# Antibody swaps against a histidinol-phosphate transaminase

Target, histidinol-phosphate transaminase from Clostridium: MYETTFKELNIEYIKSYVSFIMFKLGEKASELVDFLQRNRIIVKDGKLIGMNGFVRISMGTEEQNRIVIDNIKKFLTHNY

Starting Fv, with heavy (HC) and light (LC) chains each numbered sequentially: VH: EVQLEESGGGLVTPGGSLRLSCAASGYTLSNSVASWVRQTPEKRLEWVAFISKFSFIKSYPDTVKGRFTISRDDAKNTLYLQMSSLQSEDTAMYYCTRIDYKGAEYWGRGTTLTVSS VL: QAVVTQESALTTSPGETVTLTCRSSTGAITDDYLVNWVQEKPDHLFTGLIGATSNRVAGVPVRFSGSLIGGKAALTITGAQTEDEAIYFCALRYYAHAVFGGGTKLTVL

This is the structural model for those sequences.
Amino acid sequence: MYETTFKELNIEYIKSYVSFIMFKLGEKASELVDFLQRNRIIVKDGKLIGMNGFVRISMGTEEQNRIVIDNIKKFLTHNY
Amino acid sequence: EVQLEESGGGLVTPGGSLRLSCAASGYTLSNSVASWVRQTPEKRLEWVAFISKFSFIKSYPDTVKGRFTISRDDAKNTLYLQMSSLQSEDTAMYYCTRIDYKGAEYWGRGTTLTVSS
Amino acid sequence: QAVVTQESALTTSPGETVTLTCRSSTGAITDDYLVNWVQEKPDHLFTGLIGATSNRVAGVPVRFSGSLIGGKAALTITGAQTEDEAIYFCALRYYAHAVFGGGTKLTVL
């Protein structure tokens, strides 16, 4: 789900087989993190873990992942 | 305060190509979503291209998909629409638009494209 | 594909309240959609009035308001003015897509 969306959006990501995925948003990563927090979605700003410009997302249920992906799309398209 | 100025319109024969430009002032184009919208001679408005913040999402209706390409040059604060395989149905006034983080939509004054033999 | 429908024409008088509507062929407009309202005046002057369904654009008179009522988007002009005579378009936005209505010609006499 995440990987398919990031490929469609041409977003660089680091594939993970574990409980999270990281993707690159560059200088605007902190803006997305703040937007998601306002929408009750907690993610890790990569600058806090030495990965400046990345966002780390813990993978959850299929429904939870869909909600996060939808909010990323809302942020990028000003659908909010 | 916010200004959008389109340019590059003109007369093109069917099958031709043309690039429209939209210079933005009063804001940083990369931090907003932008679109190209056309008004046909029948006065209908049609969205023809969309670009998201930071250019990650680009979208087109089926009527122009594969022929039109939207892009953004952040250094010049300029939006582009590359059009190819132009048809008479593409004749319209073309506007660039910008939607800010509050949903406010700003329009340019438009540039005319005529596709005719 | 969704078809967005507006009244083709409405007539009002100065001081009256008028409501323009915007309807989707696919059913009720849900809150996943955002509605923009734009005004067209001569010569091809387009001005955004309402964004994100209800947010008035800065500088737009307070008599203009946007809402969702009964599954339709509505633009209400409370106390219409003669300068409000124009064509009004709604646009139904869904992520990276937009569909425009056919426009409503508002006459104020």
């Amino acid at each position: 789900m995440y990987e398919t969306t990031f490929k469609e959006l041409n977003i660089e990501y680091i594939k993970s087989y574990v409980s999270f995925i990281m993707f690159k948003l560059g200088e605007k990563a902190s803006e997305l993190v703040d937007f998601l927090q306002r929408n009750r979605i907690i993610v890790k700003d990569g600058k806090l873990i030495g990965m400046n410009g990345f966002v780390r997302i813990s993978m959850g249920t299929e429904e939870q992942n869909r909600i996060v992906i939808d909010n990323i799309k809302k942020f990028l398209t000003h659908n909010y | 305060e916010v200004q959008l100025e389109e340019s590059g319109g003109g007369l093109v024969t069917p099958g031709g190509s043309l690039r429209l430009s939209c210079a933005a002032s009063g804001y940083t184009l990369s931090n907003s979503v932008a679109s190209w919208v056309r008004q046909t001679p029948e006065k209908r408005l049609e969205w023809v291209a969309f670009i998201s913040k930071f250019s990650f999402i680009k979208s087109y209706p089926d009527t122009v998909k594969g022929r039109f390409t939207i892009s953004r040059d952040d250094a010049k604060n300029t939006l582009y629409l590359q059009m190819s395989s132009l048809q008479s149905e593409d004749t319209a006034m073309y506007y660039c638009t910008r939607i800010d983080y509050k949903g406010a939509e700003y329009w340019g004054r438009g540039t005319t494209l005529t596709v005719s033999s | 594909q969704a078809v967005v429908t507006q009244e083709s024409a409405l007539t009002t008088s100065p001081g009256e309240t008028v409501t323009l509507t915007c309807r989707s062929s696919t059913g009720a407009i849900t809150d996943d959609y955002l509605v923009n309202w734009v005004q067209e005046k001569p010569d091809h002057l387009f001005t955004g009035l309402i964004g994100a369904t209800s947010n008035r654009v800065a500088g737009v008179p307070v008599r203009f308001s946007g809402s969702l009522i009964g599954g339709k988007a509505a633009l209400t002009i409370t106390g219409a003015q003669t300068e409000d005579e124009a064509i009004y378009f709604c646009a139904l936005r869904y992520y990276a897509h937009a569909v425009f209505g056919g426009g409503t010609k508002l006459t104020v006499l």

Every structure and effect described here is predicted by a model, not measured.

## Variant 1

What does HC p.Lys53Leu do in CDR-H2?

Result: The predicted effect is positive, making this the running best. Lysine's hydrogen bonds to target His78 and the Phe75 backbone disappear. Leucine keeps the backbone bond to target Leu76 and packs against Lys28, Leu76 and His78. A nonpolar side chain probably suits this partly greasy patch beside a positive charge. LC Tyr95 also gains a hydrogen bond to target Asp70.

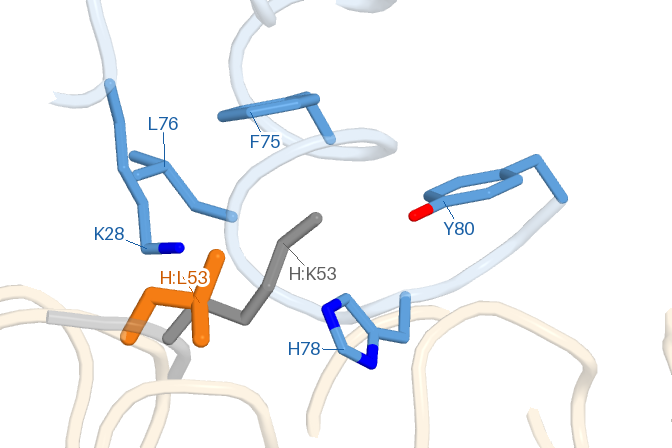
HC p.Lys53Leu, with the old side chain gray, the new orange, and target residues including Lys28, Leu76 and His78 blue. Here and below, any dashes link polar atoms that lie close in one sampled model; the text goes by what most predictions agree on, which may be fewer bonds.

## Variant 2

How does HC p.Asn31Asp fare with HC p.Phe54Tyr?

Result: The design is more likely to bind, by the model, and both swaps carry forward. In CDR-H1, HC Asp31 turns a hydrogen bond with target Lys28 into a salt bridge. HC Tyr54 keeps phenylalanine's packing and adds hydrogen bonds to the target backbone at Leu25 and Lys28. Either could explain the gain.

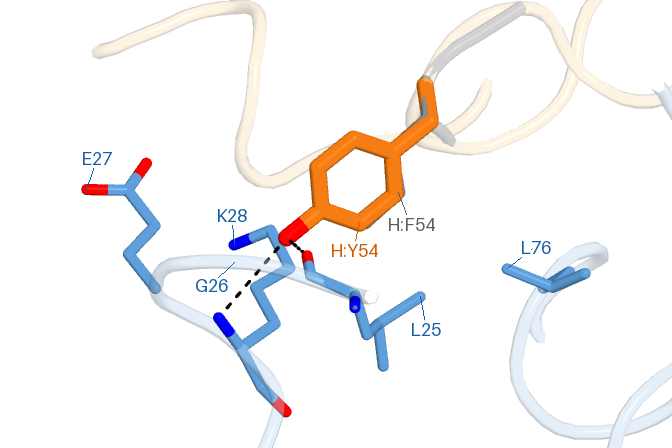
HC p.Phe54Tyr near target Leu25 and Lys28.

## Variant 3

What follows from HC p.Tyr54Phe, HC p.Asp100Thr and LC p.Leu34His?

Result: The predicted effect is strongly negative. HC Phe54 loses tyrosine's hydrogen bonds, and in CDR-H3, HC Thr100 loses the backbone bond to target His78. LC His34 gains a bond to the target Tyr80 backbone, apparently without compensating.

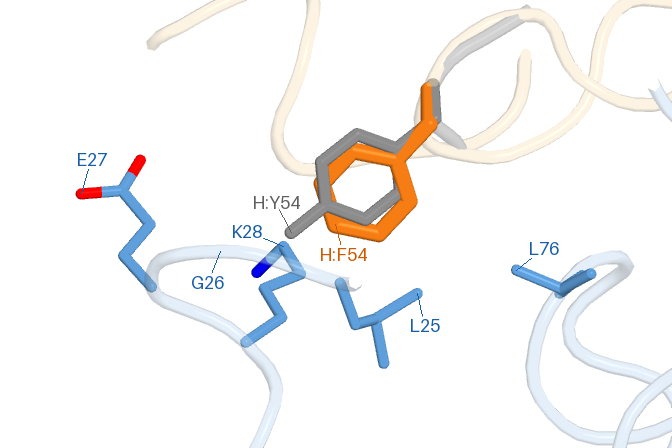
HC p.Tyr54Phe near target Leu25, Lys28 and Leu76.

## Variant 4

What about HC p.Val33Arg, HC p.Leu53Phe and HC p.Asp100Thr?

Result: By the model, binding is far less likely, and no reliable pose emerges. All three original residues touch target His78, so the bulkier arginine and phenylalanine may crowd it.

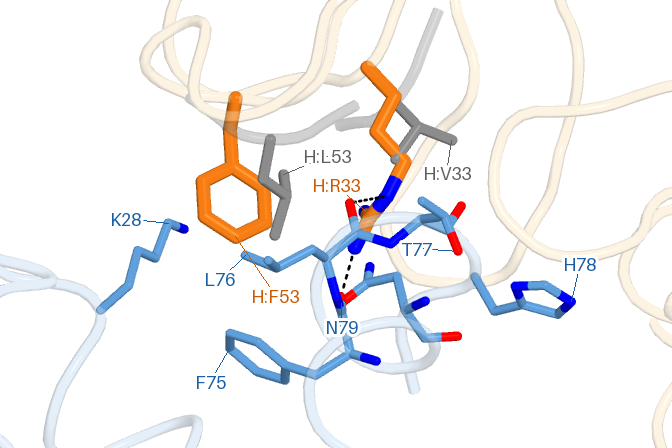
HC p.Leu53Phe and p.Val33Arg near target Leu76, Thr77 and His78.

## Variant 5

How do HC p.Thr28Ser, HC p.Tyr101Asp and LC p.Asp32Gly combine?

Result: Their predicted effect is positive, and all three join the running best. The contacts do not explain why. HC position 28 has no lasting contact either way, and LC Gly32 keeps the backbone bond to target Asn79. HC Asp101 replaces a tyrosine that grazed target His78 and Tyr80, and sits near the like charge of target Glu31.

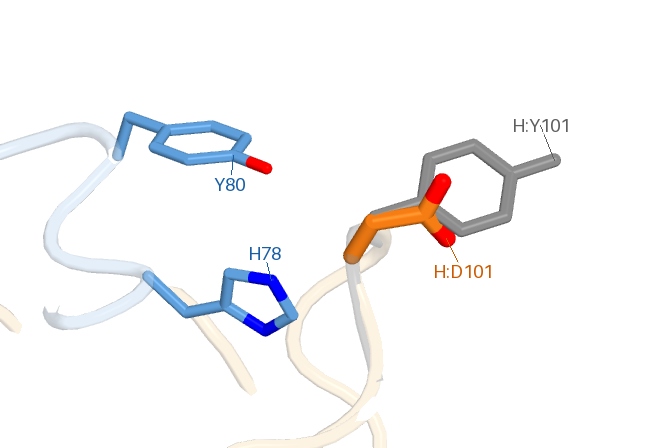
HC p.Tyr101Asp near target His78 and Tyr80.

## Variant 6

What does LC p.Leu34Trp do in CDR-L1?

Result: This variant is much less likely to bind, by the model. Tryptophan adds target His78 to leucine's contacts with Asn79 and Tyr80. However, LC Gly32 loses its bond to target Asn79, and LC Tyr95 loses target Asp70, suggesting that the large ring displaces its neighbors.

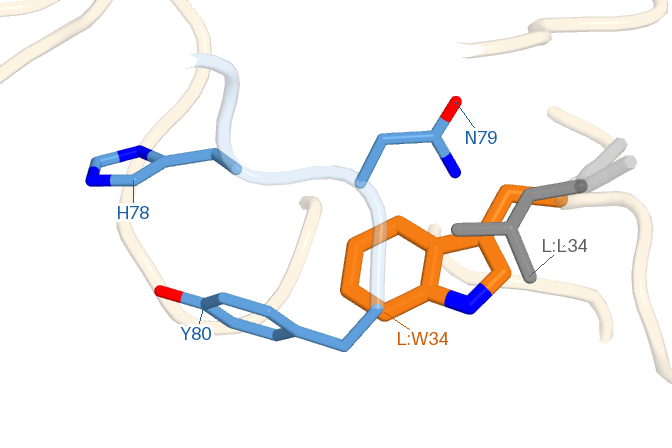
LC p.Leu34Trp near target His78, Asn79 and Tyr80.

## Variant 7

What happens with HC p.Tyr54Val?

Result: The predicted effect is neutral, so the running best stands. Valine retains packing on target Lys28 but loses Leu25 and both hydrogen bonds. Neighbors may compensate: HC Phe56 reaches target Leu25, and the HC Ser30 backbone bonds to target Lys28.

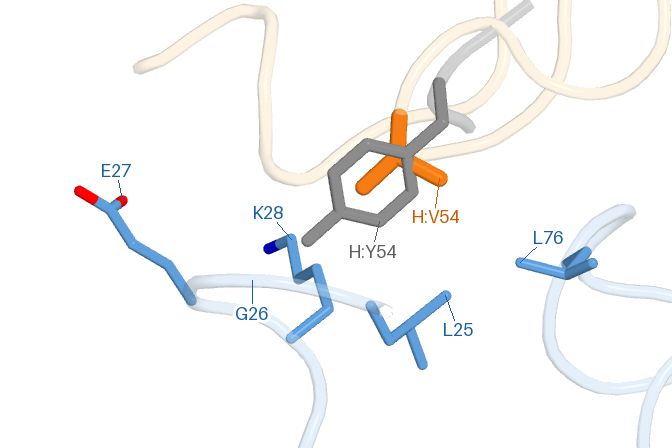
HC p.Tyr54Val near target Leu25 and Lys28.

## Variant 8

How do LC p.Leu34Phe, LC p.Ala52Gly and LC p.Tyr94Thr fare?

Result: Binding becomes far less likely, by the model. LC Phe34 touches target Asn79 but loses Tyr80, while the other two swaps affect only glancing contacts. The bonds from LC Gly32 to target Asn79 and LC Tyr95 to target Asp70 vanish, as with tryptophan, which casts suspicion on the ring.

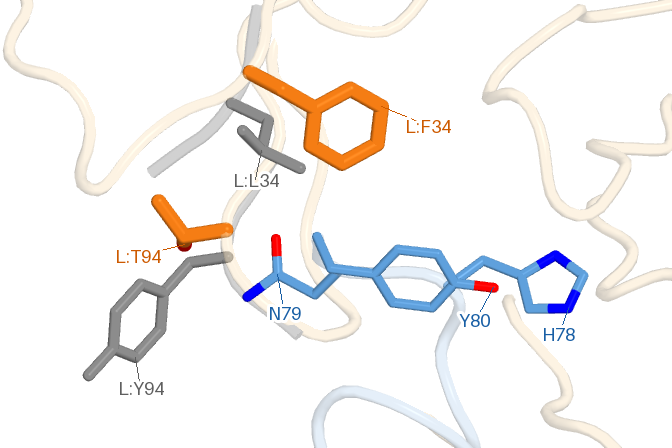
LC p.Leu34Phe and p.Tyr94Thr near target Asn79 and Tyr80.

## Variant 9

What comes of HC p.Val33Ser, LC p.Ala52Phe and LC p.Arg93Gln?

Result: The predicted effect is sharply negative, with no dependable pose. HC Val33 packs against target Thr77 and His78, and LC Arg93 in CDR-L3 hydrogen-bonds to their backbone. Shorter replacements may weaken both grips, while LC Phe52 adds bulk near target Tyr80.

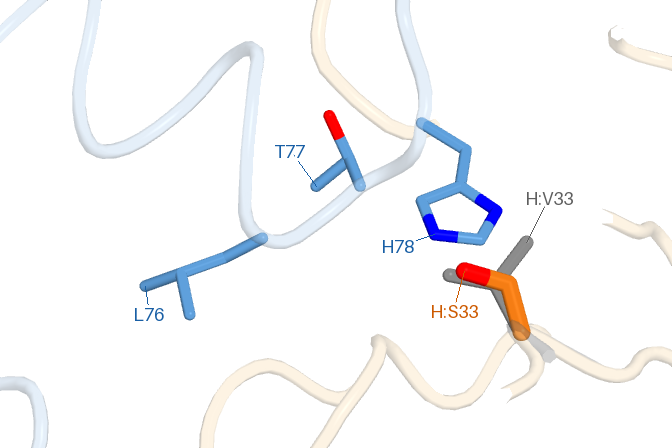
HC p.Val33Ser, laid onto the earlier design's pose, near target Thr77 and His78.

## Variant 10

What do HC p.Asp31Phe and HC p.Phe50Tyr do together?

Result: The model makes binding much less likely. HC Phe31 trades the salt bridge with target Lys28 for packing alone. HC Tyr50 still packs on target Thr77 and adds a bond to its backbone, but LC Arg93 loses its bond to target His78. Either swap could be responsible.

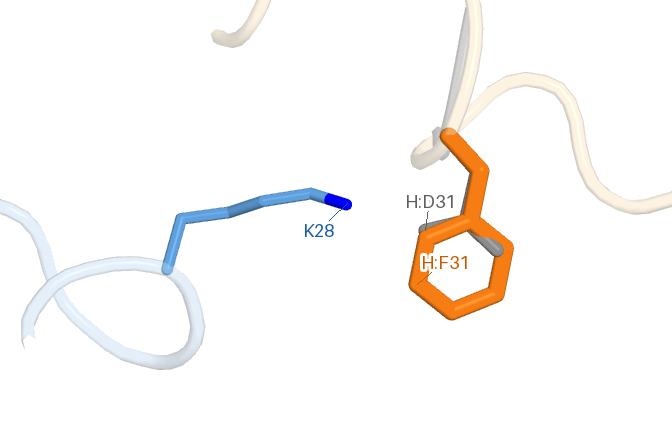
HC p.Asp31Phe near target Lys28.

## Variant 11

What about HC p.Tyr54Phe, HC p.Phe56Ile and LC p.Leu34His?

Result: A large negative effect is predicted. HC Phe54 gives up two hydrogen bonds, while HC Ile56 keeps target Ile11 and Leu76 and adds Leu9. LC His34 again bonds to the target Tyr80 backbone, but LC Arg93 loses its bond to target His78, hinting at a disturbed fit around the target's tail.

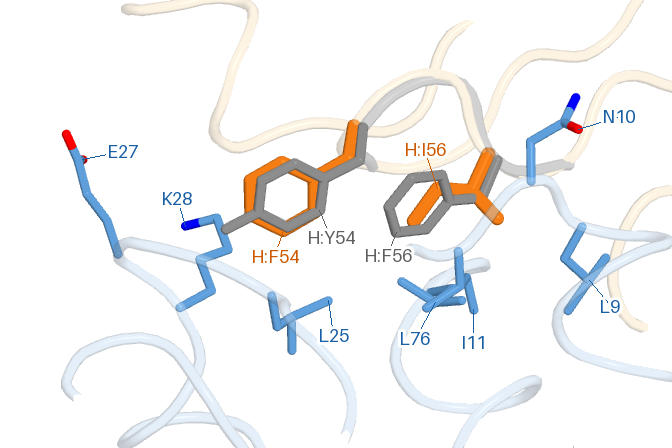
HC p.Tyr54Phe and p.Phe56Ile near target Ile11, Leu25, Lys28 and Leu76.

## Variant 12

How do HC p.Asp31Tyr, HC p.Phe50Leu and LC p.Arg93Tyr fare?

Result: The design is far less likely to bind, by the model. HC Tyr31 rests against target Glu27 and Lys28 without a salt bridge, HC Leu50 no longer holds target Thr77, and LC Tyr93 loses both of arginine's bonds to the target backbone. Each loss plausibly contributes.

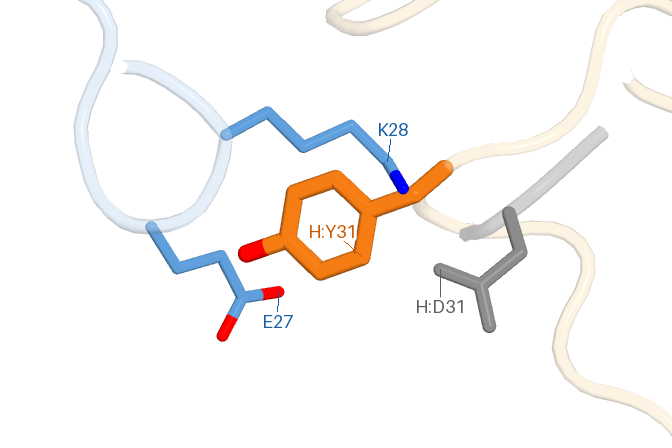
HC p.Asp31Tyr near target Glu27 and Lys28.

## Variant 13

What does HC p.Leu53Ser do?

Result: Its predicted effect is strongly negative, and the model cannot place the antibody reliably. In the running best, leucine packs against target Lys28, Phe75, Leu76 and His78. Serine is probably too short and polar to fill that space.

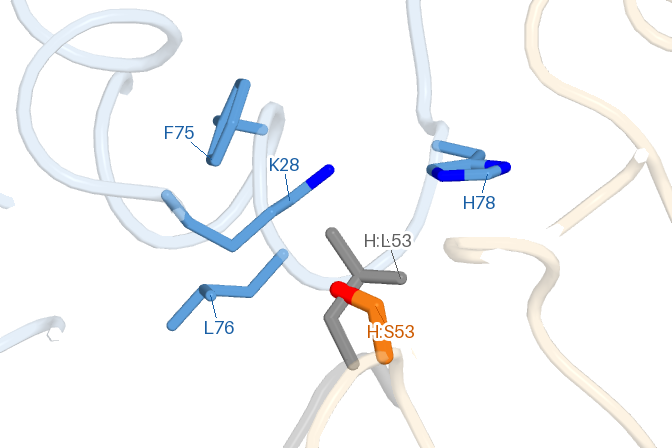
HC p.Leu53Ser near target Lys28, Phe75, Leu76 and His78.

## Variant 14

What happens with HC p.Tyr54Phe alone?

Result: Binding is about as likely as before, by the model, and tyrosine stays. Phenylalanine keeps the packing on target Leu25 and Lys28, so the lost hydrogen bonds appear dispensable. This points toward HC Asp31 for variant 2's gain and toward the accompanying swaps for the losses in variants 3 and 11, although variants 2 and 3 have different backgrounds.

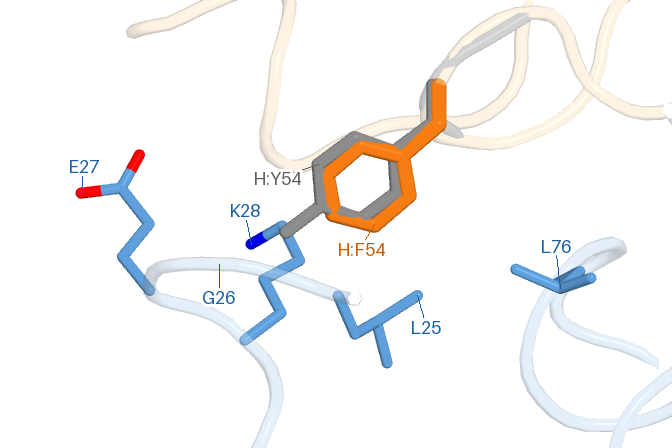
HC p.Tyr54Phe near target Leu25 and Lys28.

## Variant 15

What follows from HC p.Ser30Asp with HC p.Ile57His?

Result: The predicted effect is heavily negative, leaving no trustworthy pose. HC Ser30 only brushes target Lys28, whereas HC Ile57 packs against target Leu9 and Leu76. A polar ring on those leucines is the likelier problem, though it is not tested alone.

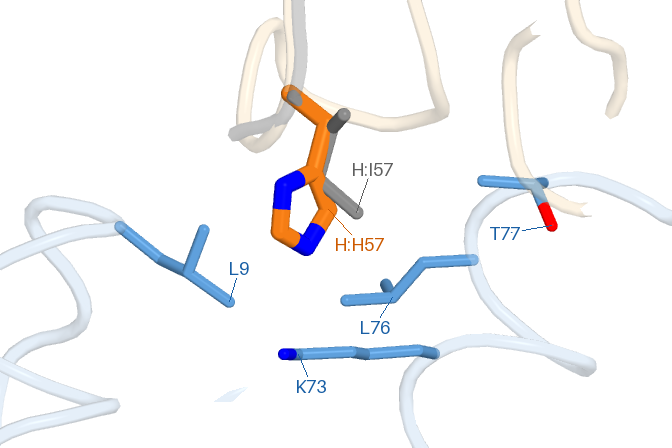
HC p.Ile57His, laid onto the earlier design's pose, near target Leu9 and Leu76.

## Variant 16

What does LC p.Tyr95Pro do in CDR-L3?

Result: By the model, this variant is much less likely to bind. Tyrosine lies along the target helix at Asp70, Lys73 and Lys74, hydrogen-bonding to Asp70 and, through its backbone, to Asn79. Proline contacts only target Thr77 and Asn79, and LC Gly32 loses its Asn79 bond. Proline probably lacks the reach and may reshape the loop.

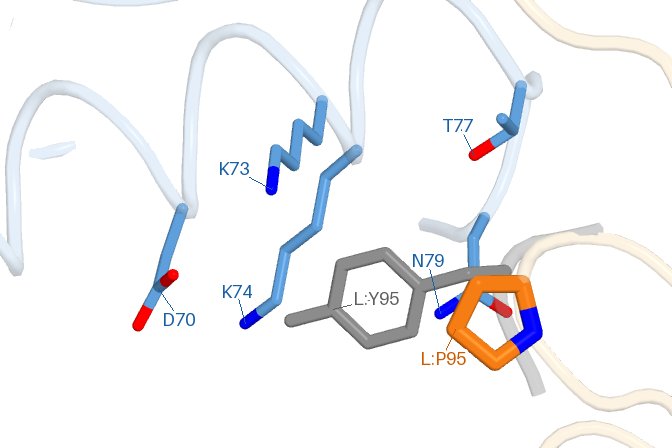
LC p.Tyr95Pro near target Asp70, Lys73, Lys74 and Asn79.

## Variant 17

How does HC p.Ser52Asn fare?

Result: The prediction is strongly negative. Serine sits against target Leu76, which asparagine hardly touches. HC Leu53 also loses its packing on target Phe75 and Leu76 and its backbone bond to Leu76. The larger side chain seems to push CDR-H2 away.

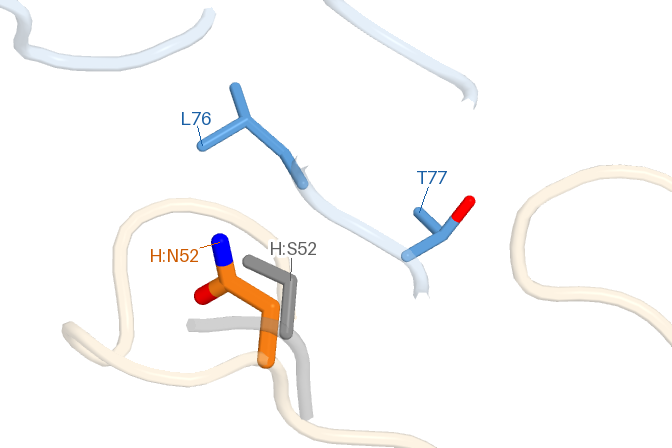
HC p.Ser52Asn near target Leu76 and Thr77.

## What this target wants

The best design overall is variant 5, with a confidently modelled interface and a far greater predicted likelihood of binding than the start: VH: EVQLEESGGGLVTPGGSLRLSCAASGYSLSDSVASWVRQTPEKRLEWVAFISLYSFIKSYPDTVKGRFTISRDDAKNTLYLQMSSLQSEDTAMYYCTRIDDKGAEYWGRGTTLTVSS VL: QAVVTQESALTTSPGETVTLTCRSSTGAITDGYLVNWVQEKPDHLFTGLIGATSNRVAGVPVRFSGSLIGGKAALTITGAQTEDEAIYFCALRYYAHAVFGGGTKLTVL

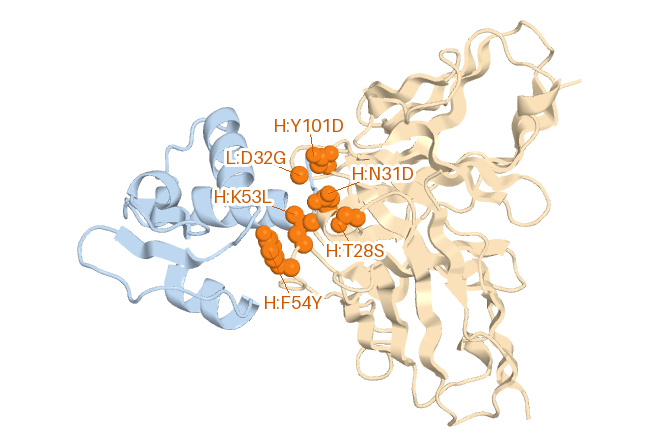
The final complex, with target pale blue, binder pale orange, and side chains that differ from the start as orange spheres.

The predictions favor a close fit around the target's last helix and tail, especially Leu76 through Tyr80. Single swaps support leucine at HC 53, a small serine at HC 52, leucine over tryptophan at LC 34, and tyrosine at LC 95 to reach target Asp70, Lys73 and Lys74.

Combined swaps suggest, less firmly, an acid at HC 31 facing target Lys28 and nonpolar packing from HC Val33, Phe50, Phe56 and Ile57. They also favor keeping HC Asp100 and LC Arg93, which hydrogen-bond to target His78. HC 54 accepts tyrosine, phenylalanine or valine.

The predictions argue against rings at LC 34, extra bulk at HC 52, a small polar residue at HC 53 and proline at LC 95. An added contact offers little predicted benefit when its neighbors lose theirs.